The starting design is a 63-residue helical minibinder against type III pantothenate kinase. Its first two helices lie across the target's strands and a neighbouring helix and loop.

Target sequence: METSKPGCGLALDNDKQKPWLGLMIGNSRLHWAYCSGNAPLQTWVTDYNPKSAQLPVLLGKVPLMLASVVPEQTEVWRVYQPKILTLKNLPLVNLYPSFGIDRALAGLGTGLTYGFPCLVVDGGTALTITGFDQDKKLVGGAILPGLGLQLATLGDRLAALPKLEMDQLTELPDRWALDTPSAIFSGVVYGVLGALQSYLQDWQKLFPGAAMVITGGDGKILHGFLKEHSPNLSVAWDDNLIFLGMAAIHHGDRPIC

Starting binder: DFEDRVERAFIRLARFLRRDANSERAKRLRRAFIRFMRAVMNGGSEEEVERLFEEFEELLDRA

Predicted complex (target, then binder):
């Protein structure tokens, strides 16, 4: 009478492998994941307020898990009867009431995947830095304007400065620029990299050997720049952190082989 | 019915991607899946949504 072993081809409990959708409603866009069990398998991004007349009917047997930093958008999606996450759903300690659910989910996903203590950098509309200790307790963090927001602010608020876009930023800029567009890219990029280097080095002093991971829409480019600029810092890149955090709540404590 | 077919296709996609995440076949499946999901989420016509689903489902059948 041998019972099947996890991970030996039986495939994990079929109910635990059912597909589900994760939605993170961010400040600028909707971030989606198609997930199975504890694994986000495909992500994508859409604009706010999709015009689906029948989304719940078309996907009616696929559960939706939702987290949001935009209350008006949460109400739009409530009609689809999602499981809505709040900070009190998360096994993290020392969260203050205004703490962003996106930062909490990214921190949880990072710690469960890469270990606690952990530091997560989210390169989104805002750039956020968030650290958790071995006991899943919030150590603290920082919030600053993301790359795109800094570029937009300079172009929109200063008459003499051109409006630059993220898709023009393909390589690490020269530090000492000789024209206005290059000077803007230099200041924004090296300002962010300097801040990241400072926080990452301080984190390494507090928690030697602890995980440091970059995510978010700008995460890949920031990760590449940081590896070029600060090669001694061991920082991973992972676009799935928020959805890895959601997956942990979706399936509770049951291990997946 | 359509909802059942969608659920089954999602289950089949997950099984495929756990074994083969990055092949050219996987890339075609991912693109078809995303086109279908974007059509649903952006309020595409019922005809367009069903057509895109059938394209996705046919790729799954060959995978």
């Amino acid at each position: 009478m041998e019972t099947s072993k996890p991970g030996c081809g039986l495939a994990l409990d079929n109910d635990k492998q059912k597909p589900w959708l994760g939605l993170m409603i961010g400040n600028s866009r909707l971030h989606w994941a198609y997930c199975s069990g504890n694994a986000p398998l495909q992500t994508w991004v859409t604009d706010y307020n999709p015009k689906s007349a029948q989304l719940p009917v078309l996907l009616g047997k696929v559960p939706l898990m939702l987290a949001s930093v935009v209350p008006e958008q949460t109400e739009v999606w409530r009609v689809y009867q999602p499981k809505i996450l709040t900070l009190k759903n998360l096994p993290l300690v020392n969260l203050y009431p205004s703490f962003g659910i996106d930062r909490a989910l990214a921190g949880l996903g990072t710690g469960l995947t890469y270990g606690f203590p952990c530091l997560v950098v989210d390169g989104g509309t805002a750039l956020t830095i968030t650290g958790f200790d071995q006991d899943k307790k919030l150590v603290g963090g920082a919030i600053l304007p993301g790359l795109g927001l800094q570029l937009a602010t300079l172009g929109d608020r200063l008459a003499a400065l051109p409006k630059l876009e993220m898709d023009q930023l393909t390589e690490l800029p020269d530090r000492w620029a000789l024209d206005t567009p290059s000077a803007i890219f230099s200041g924004v990029v090296y300002g962010v990299l300097g801040a990241l280097q400072s926080y990452l080095q301080d984190w390494q002093k507090l928690f030697p050997g602890a995980a440091m991971v970059i995510t978010g829409g700008d995460g890949k480019i920031l990760h590449g720049f940081l590896k070029e600029h600060s090669p001694n810092l061991s920082v991973a890149w992972d676009d799935n952190l928020i959805f890895l955090g959601m997956a942990a709540i979706h399936h509770g404590d049951r291990p997946i082989c | 019915d359509f909802e059942d077919r969608v659920e089954r296709a999602f289950i089949r996609l997950a099984r495929f991607l756990r074994r083969d995440a990055n092949s050219e076949r996987a890339k075609r499946l991912r693109r078809a899946f995303i086109r279908f999901m974007r059509a649903v989420m952006n309020g595409g016509s019922e005809e367009e949504v069903e057509r895109l689903f059938e394209e996705f489902e046919e790729l799954l059948d060959r995978a």

Binder F10, F33 and M37 cover a largely nonpolar surface that includes target P19, L21, Y34 and W44. Around them, binder D4 forms a salt bridge with target K61, and binder R18, R30 and R38 supply hydrogen bonds. All structures and binding effects here are computed, not measured, and may be mistaken.

Each mutant alters the current lead, the best binder so far. Residues belong to the binder unless marked as the target's.

## Mutant 1

What does A14→V + N42→Y do, given that A14's backbone hydrogen-bonds to target Y34 and N42 grazes target P50, K51 and S52?

Prediction: The pair is strongly deleterious, and no reliable bound arrangement emerges. Either larger side chain might crowd the interface, but their effects cannot be separated.

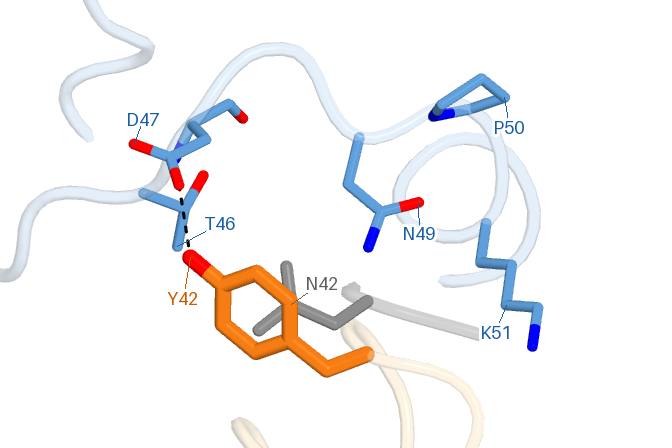
N42→Y, with the old side chain gray, the new one orange, and target residues including N49, P50 and K51 blue. The close-ups each come from a single predicted structure, whose polar contacts are dashed; the description keeps to bonds found in a majority of the models.

## Mutant 2

E3 rests against target V57. Does removing its charge with E3→Q matter?

Prediction: The mutation is neutral. Q3 keeps that contact and hydrogen-bonds to the backbone of target P56, while V40 loses target L58. The charge seems dispensable, and the current lead stays.

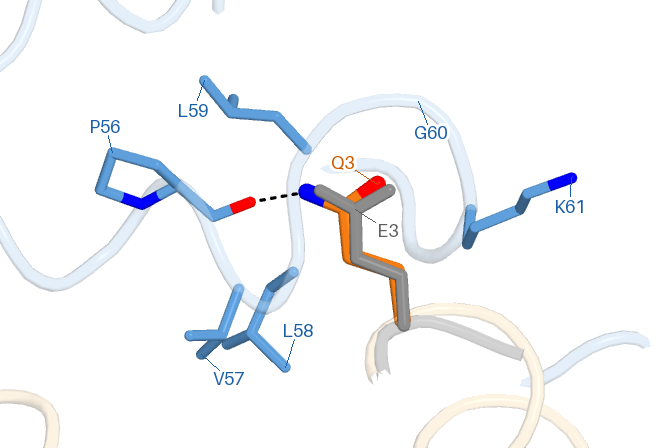
E3→Q beside target P56, V57 and L58.

## Mutant 3

F33 lies against target Y34, Q42 and W44. How does F33→L fare?

Prediction: Computed affinity decreases sharply, with no convincing placement on the target. Leucine is still hydrophobic, but probably cannot replace a broad ring against two aromatic neighbours.

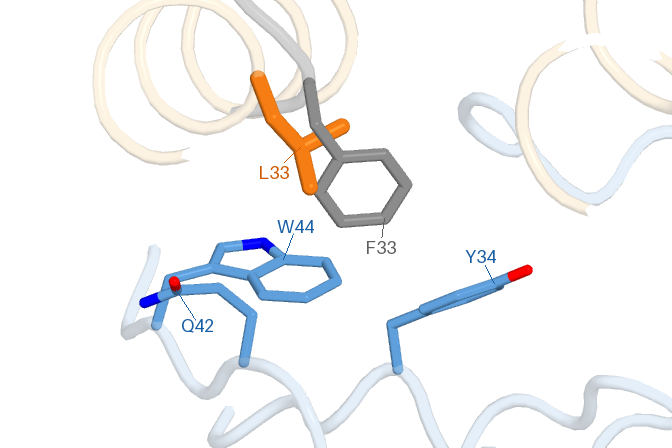
F33→L with target Y34, Q42 and W44.

## Mutant 4

V6 only brushes target L58 and L59, as L17 does target Y34 and L41. What follows from V6→A + L17→N?

Prediction: Together they are highly deleterious, leaving the binding geometry uncertain. Both remove nonpolar bulk that may support the binder's own helices, though neither can be blamed individually.

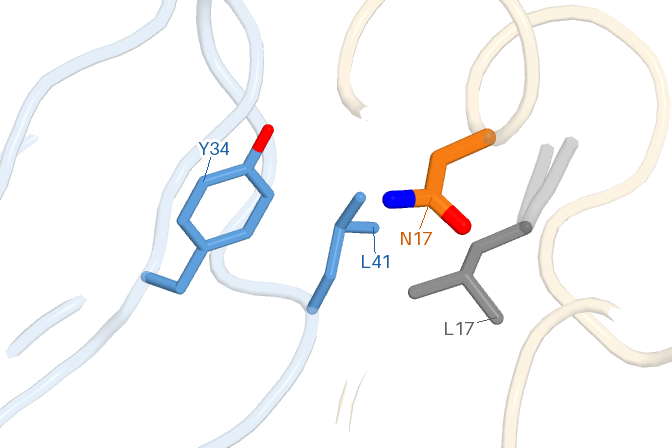
L17→N near target Y34 and L41.

## Mutant 5

R18 hydrogen-bonds to target Q17, and M37 nestles among target L21, W44 and L59. What should we expect of R18→K + M37→G?

Prediction: Modelled affinity decreases greatly, and no dependable complex is found. Glycine removes a packing side chain and tends to destabilize helices, making it a plausible cause, but the lysine may contribute.

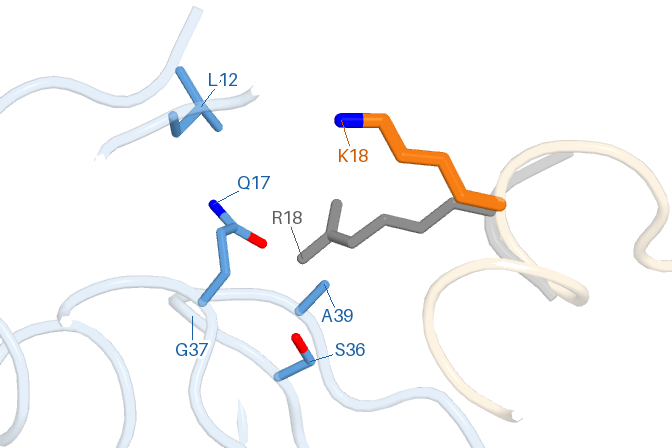
R18→K, overlaid on the earlier design's pose, near target Q17 and S36.

## Mutant 6

D4 makes a salt bridge with target K61. What happens when D4→E lengthens it?

Prediction: The effect is neutral. E4 preserves the bridge and adds packing against the same lysine, whose flexibility probably accommodates either acid. The current lead keeps D4.

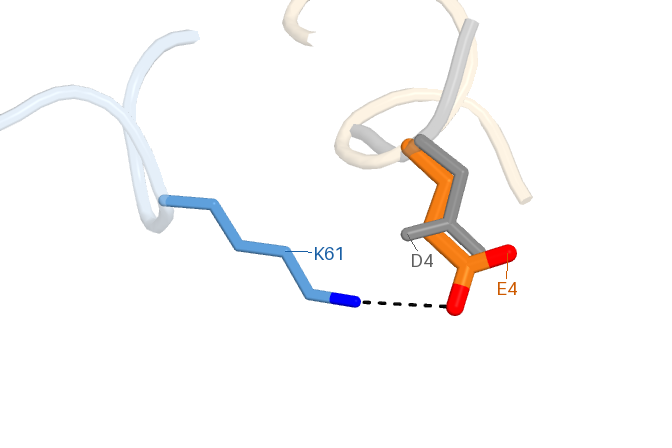
D4→E beside target K61.

## Mutant 7

D4→H + F33→L changes both the partner of target K61 and the ring against target Y34, Q42 and W44. What is the combined effect?

Prediction: It is strongly deleterious, and the binder cannot be placed reliably. F33→L did this alone, so we learn little about the histidine.

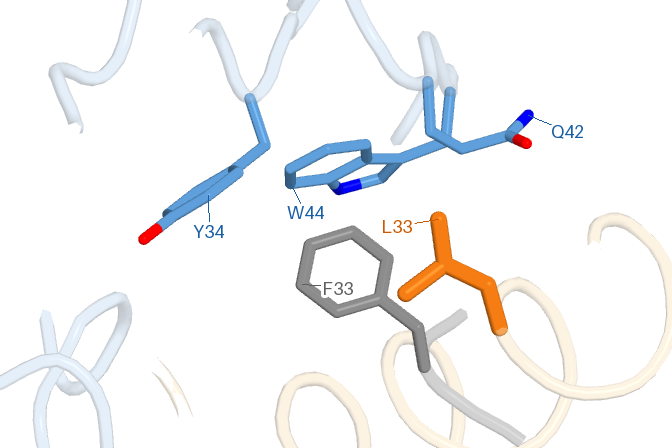
F33→L among target Y34, Q42 and W44.

## Mutant 8

E7 leans on target K61. Does E7→D, with the same charge and one carbon fewer, make a difference?

Prediction: Expected affinity decreases steeply. D7 scarcely reaches target L58 and K61. E3 gains a salt bridge to that lysine, but A14, R18 and R38 lose hydrogen bonds. The shorter side chain may let the binder settle differently.

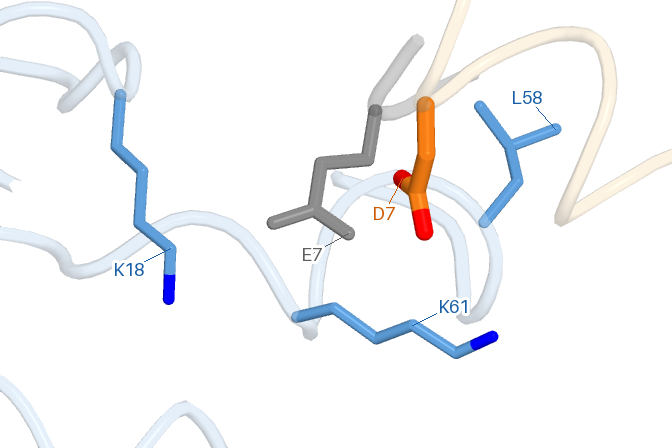
E7→D with target K18, L58 and K61.

## Mutant 9

F10 contacts target P19, Y34, L59 and V62. What does the hydroxyl added by F10→Y do?

Prediction: It is highly deleterious. Y10 trades target L59 for L58 and keeps the other contacts, which hardly explains so large an effect. Burying a polar group in this nonpolar patch may be costly.

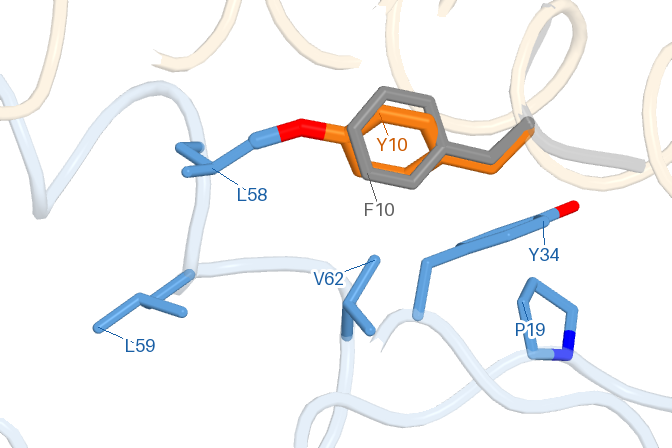
F10→Y amid target P19, Y34, L58, L59 and V62.

## Mutant 10

M37 reaches target L21, W44 and L59. How does the similarly sized side chain of M37→L compare?

Prediction: Computed affinity decreases greatly. L37 touches target W44 and L58 but misses target L21 and L59. Despite new contacts elsewhere, F33 also loses target W44. Branched leucine probably cannot follow the path of flexible methionine.

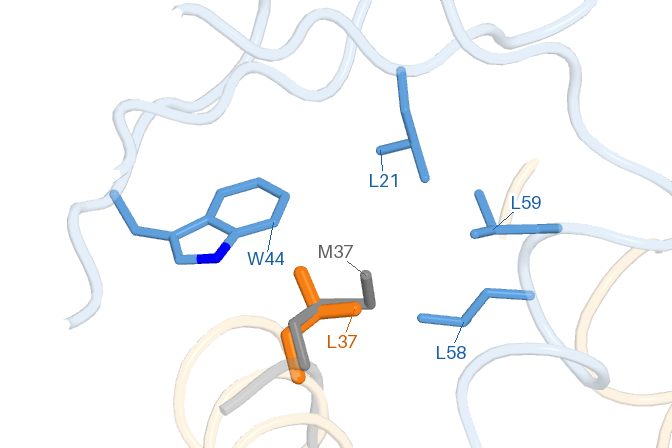
M37→L with target L21, W44, L58 and L59.

## Mutant 11

E3 touches target V57, while V40 meets target L55 and L58. Where does E3→A + V40→W take us?

Prediction: The combination is neutral and is not kept. A3 contacts target K61, W40 lies on target L58 and L59, and F33 loses target Q42. There seems to be room for a large ring, although opposing effects could cancel.

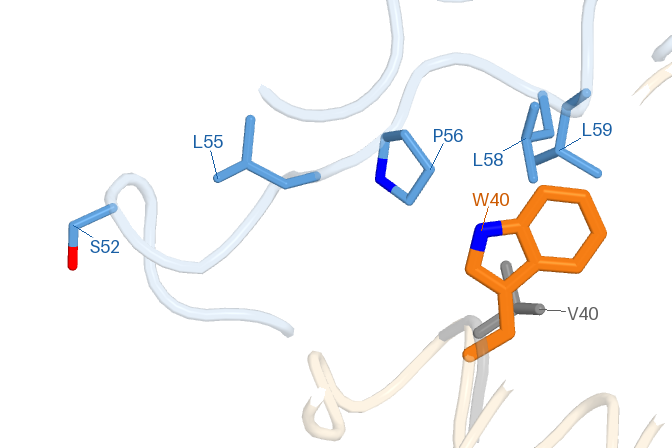
V40→W near target L55, L58 and L59.

## Mutant 12

L17 makes only glancing contact with target Y34 and L41. What if L17→K puts a charge there?

Prediction: The mutation is severely deleterious, yielding no trustworthy bound structure. Leucine's nonpolar character may matter to the binder's fold or to the rim of the interface.

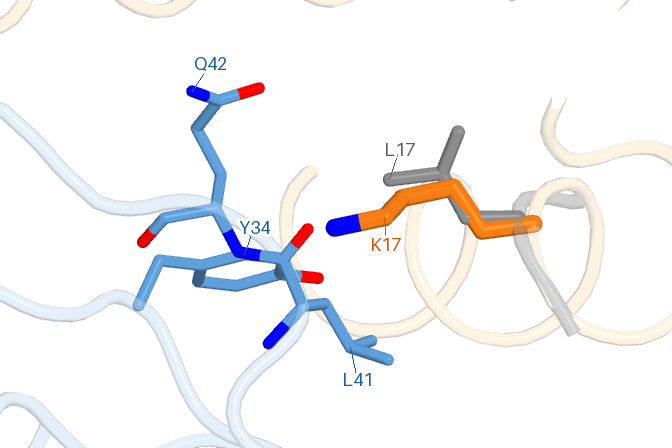
L17→K, overlaid on the earlier design's pose, near target Y34, L41 and Q42.

## Mutant 13

And what of L17→H, which replaces that leucine beside target Y34 and L41 with a mostly uncharged polar ring?

Prediction: Modelled affinity again decreases sharply, with no clear docking position. Together with the lysine result, this suggests a need for a hydrophobic residue despite the sparse target contact.

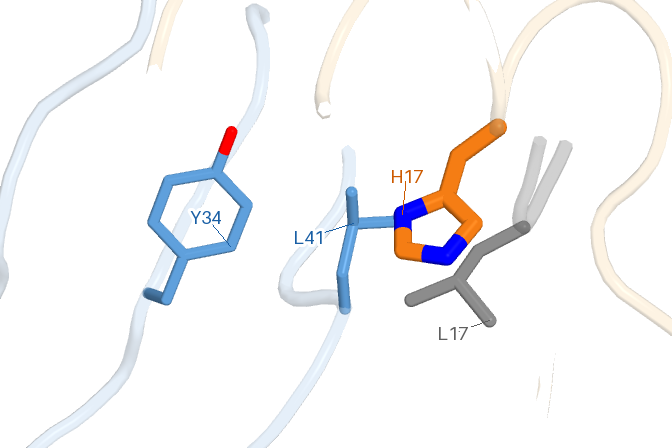
L17→H beside target Y34 and L41.

## Mutant 14

E7 packs against target K61. What comes of exchanging acid for aromatic with E7→Y?

Prediction: The mutation is beneficial, and this mutant becomes the current lead. Y7 retains target K61 and adds target P19 and V62. Its ring probably covers nonpolar surface that glutamate and the shorter aspartate leave open.

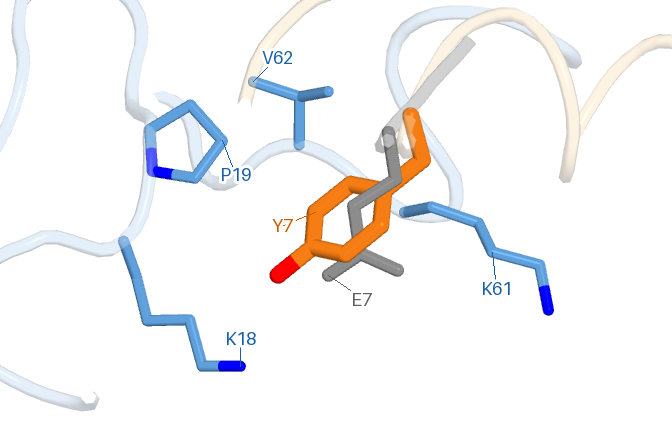
E7→Y with target K18, P19, K61 and V62.

## Mutant 15

V49, on the third helix, skims target Q54. Does V49→I change anything?

Prediction: Expected affinity is essentially unchanged, so V49 stays. I49 reaches target L58 while Y7 loses target V62, perhaps an even trade.

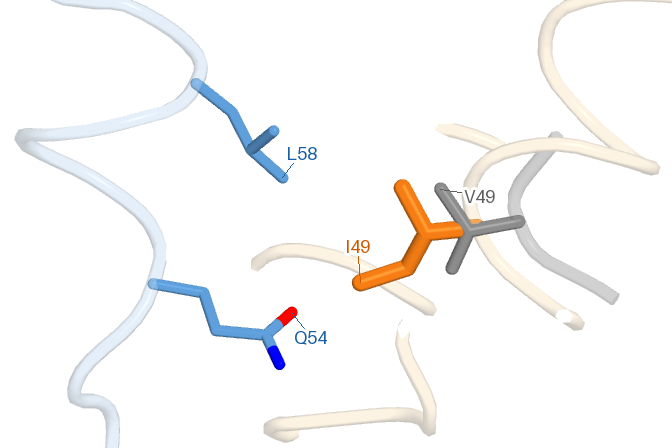
V49→I near target Q54 and L58.

## Mutant 16

Y7 spans target P19, K61 and V62, and I11 also meets that proline. How does Y7→N + I11→E turn out?

Prediction: The pair is strongly deleterious. N7 retains only target K61. E11 still touches target P19, but F10 no longer does. Polar residues probably suit this patch poorly, though each mutation's share is unknown.

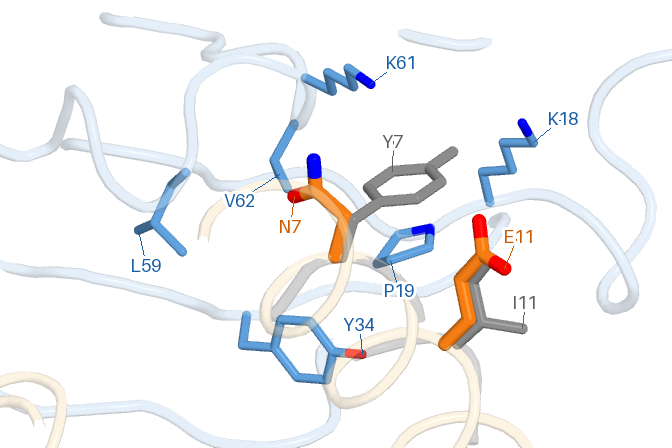
Y7→N + I11→E with target P19, Y34, K61 and V62.

## Mutant 17

F10 now sits against target P19, Y34 and V62, and R38 hydrogen-bonds to the backbone of target V45. What does F10→L + R38→K bring?

Prediction: Computed affinity increases, and both mutations join Y7 in the current lead. L10 keeps target P19 and Y34, K38 exchanges the hydrogen bond for packing on target W44, and A14 loses its bond to target Y34. Leucine keeps its site nonpolar, and lysine may lie favorably along the tryptophan ring, but neither can be credited alone.

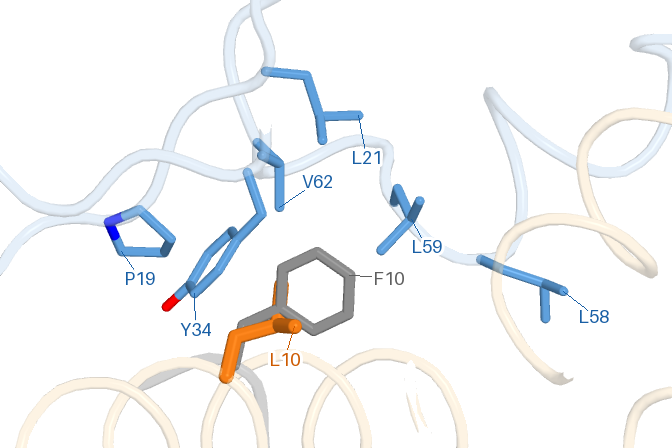
F10→L among target P19, L21, Y34 and V62.

## Mutant 18

In the current lead, E3 rests on target K61. What does shortening it with E3→D do?

Prediction: The mutation is neutral and is not retained. D3 shifts to target V57 and L58, and M41 gains a backbone hydrogen bond to target N49. Position 3 again appears tolerant.

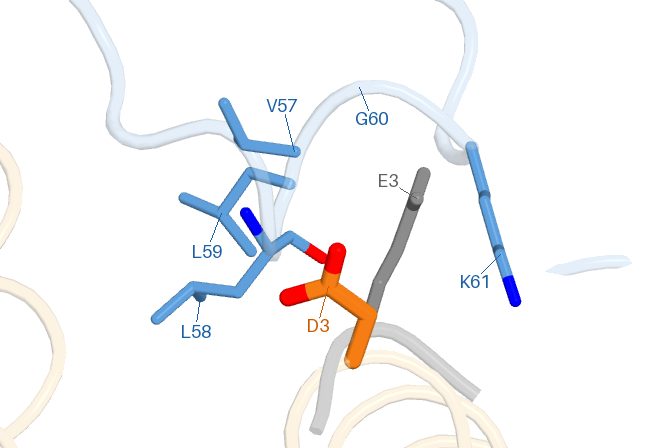
E3→D beside target V57, L58 and K61.

## What the target favors

The best design carries E7→Y + F10→L + R38→K, and its predicted affinity is far higher than that of the starting design.

Final binder: DFEDRVYRALIRLARFLRRDANSERAKRLRRAFIRFMKAVMNGGSEEEVERLFEEFEELLDRA

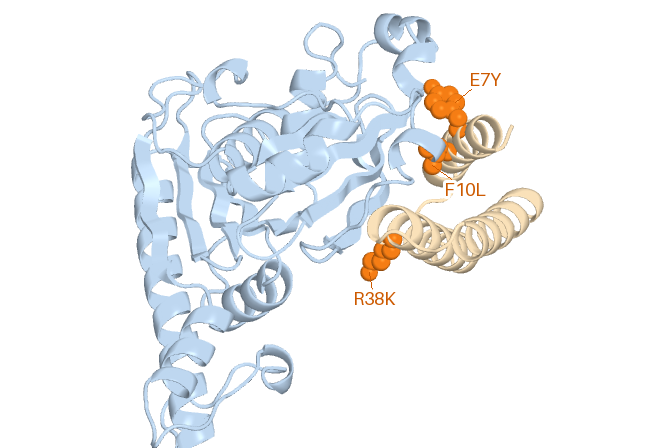
The final complex, with the target pale blue, the binder pale orange and the side chains changed from the start as orange spheres.

The predictions favor a closely fitted hydrophobic centre: aromatic F33 against target Y34 and W44, and flexible M37 reaching target L21 and W44. On the first helix, they favor tyrosine at position 7 over target P19 and K61, with nonpolar residues at positions 10 and 17. Leucine at 10 is favored together with lysine at 38, which lies against target W44. At the edge, either acid at position 4 pairs with target K61, and positions 3, 40 and 49 accept the changes tried without gain.

The predictions argue against a hydroxyl on the ring at position 10, polar residues at 17, aspartate at 7 and leucine at 33 or 37. On this surface, even a chemically conservative mutation needs the appropriate shape and reach.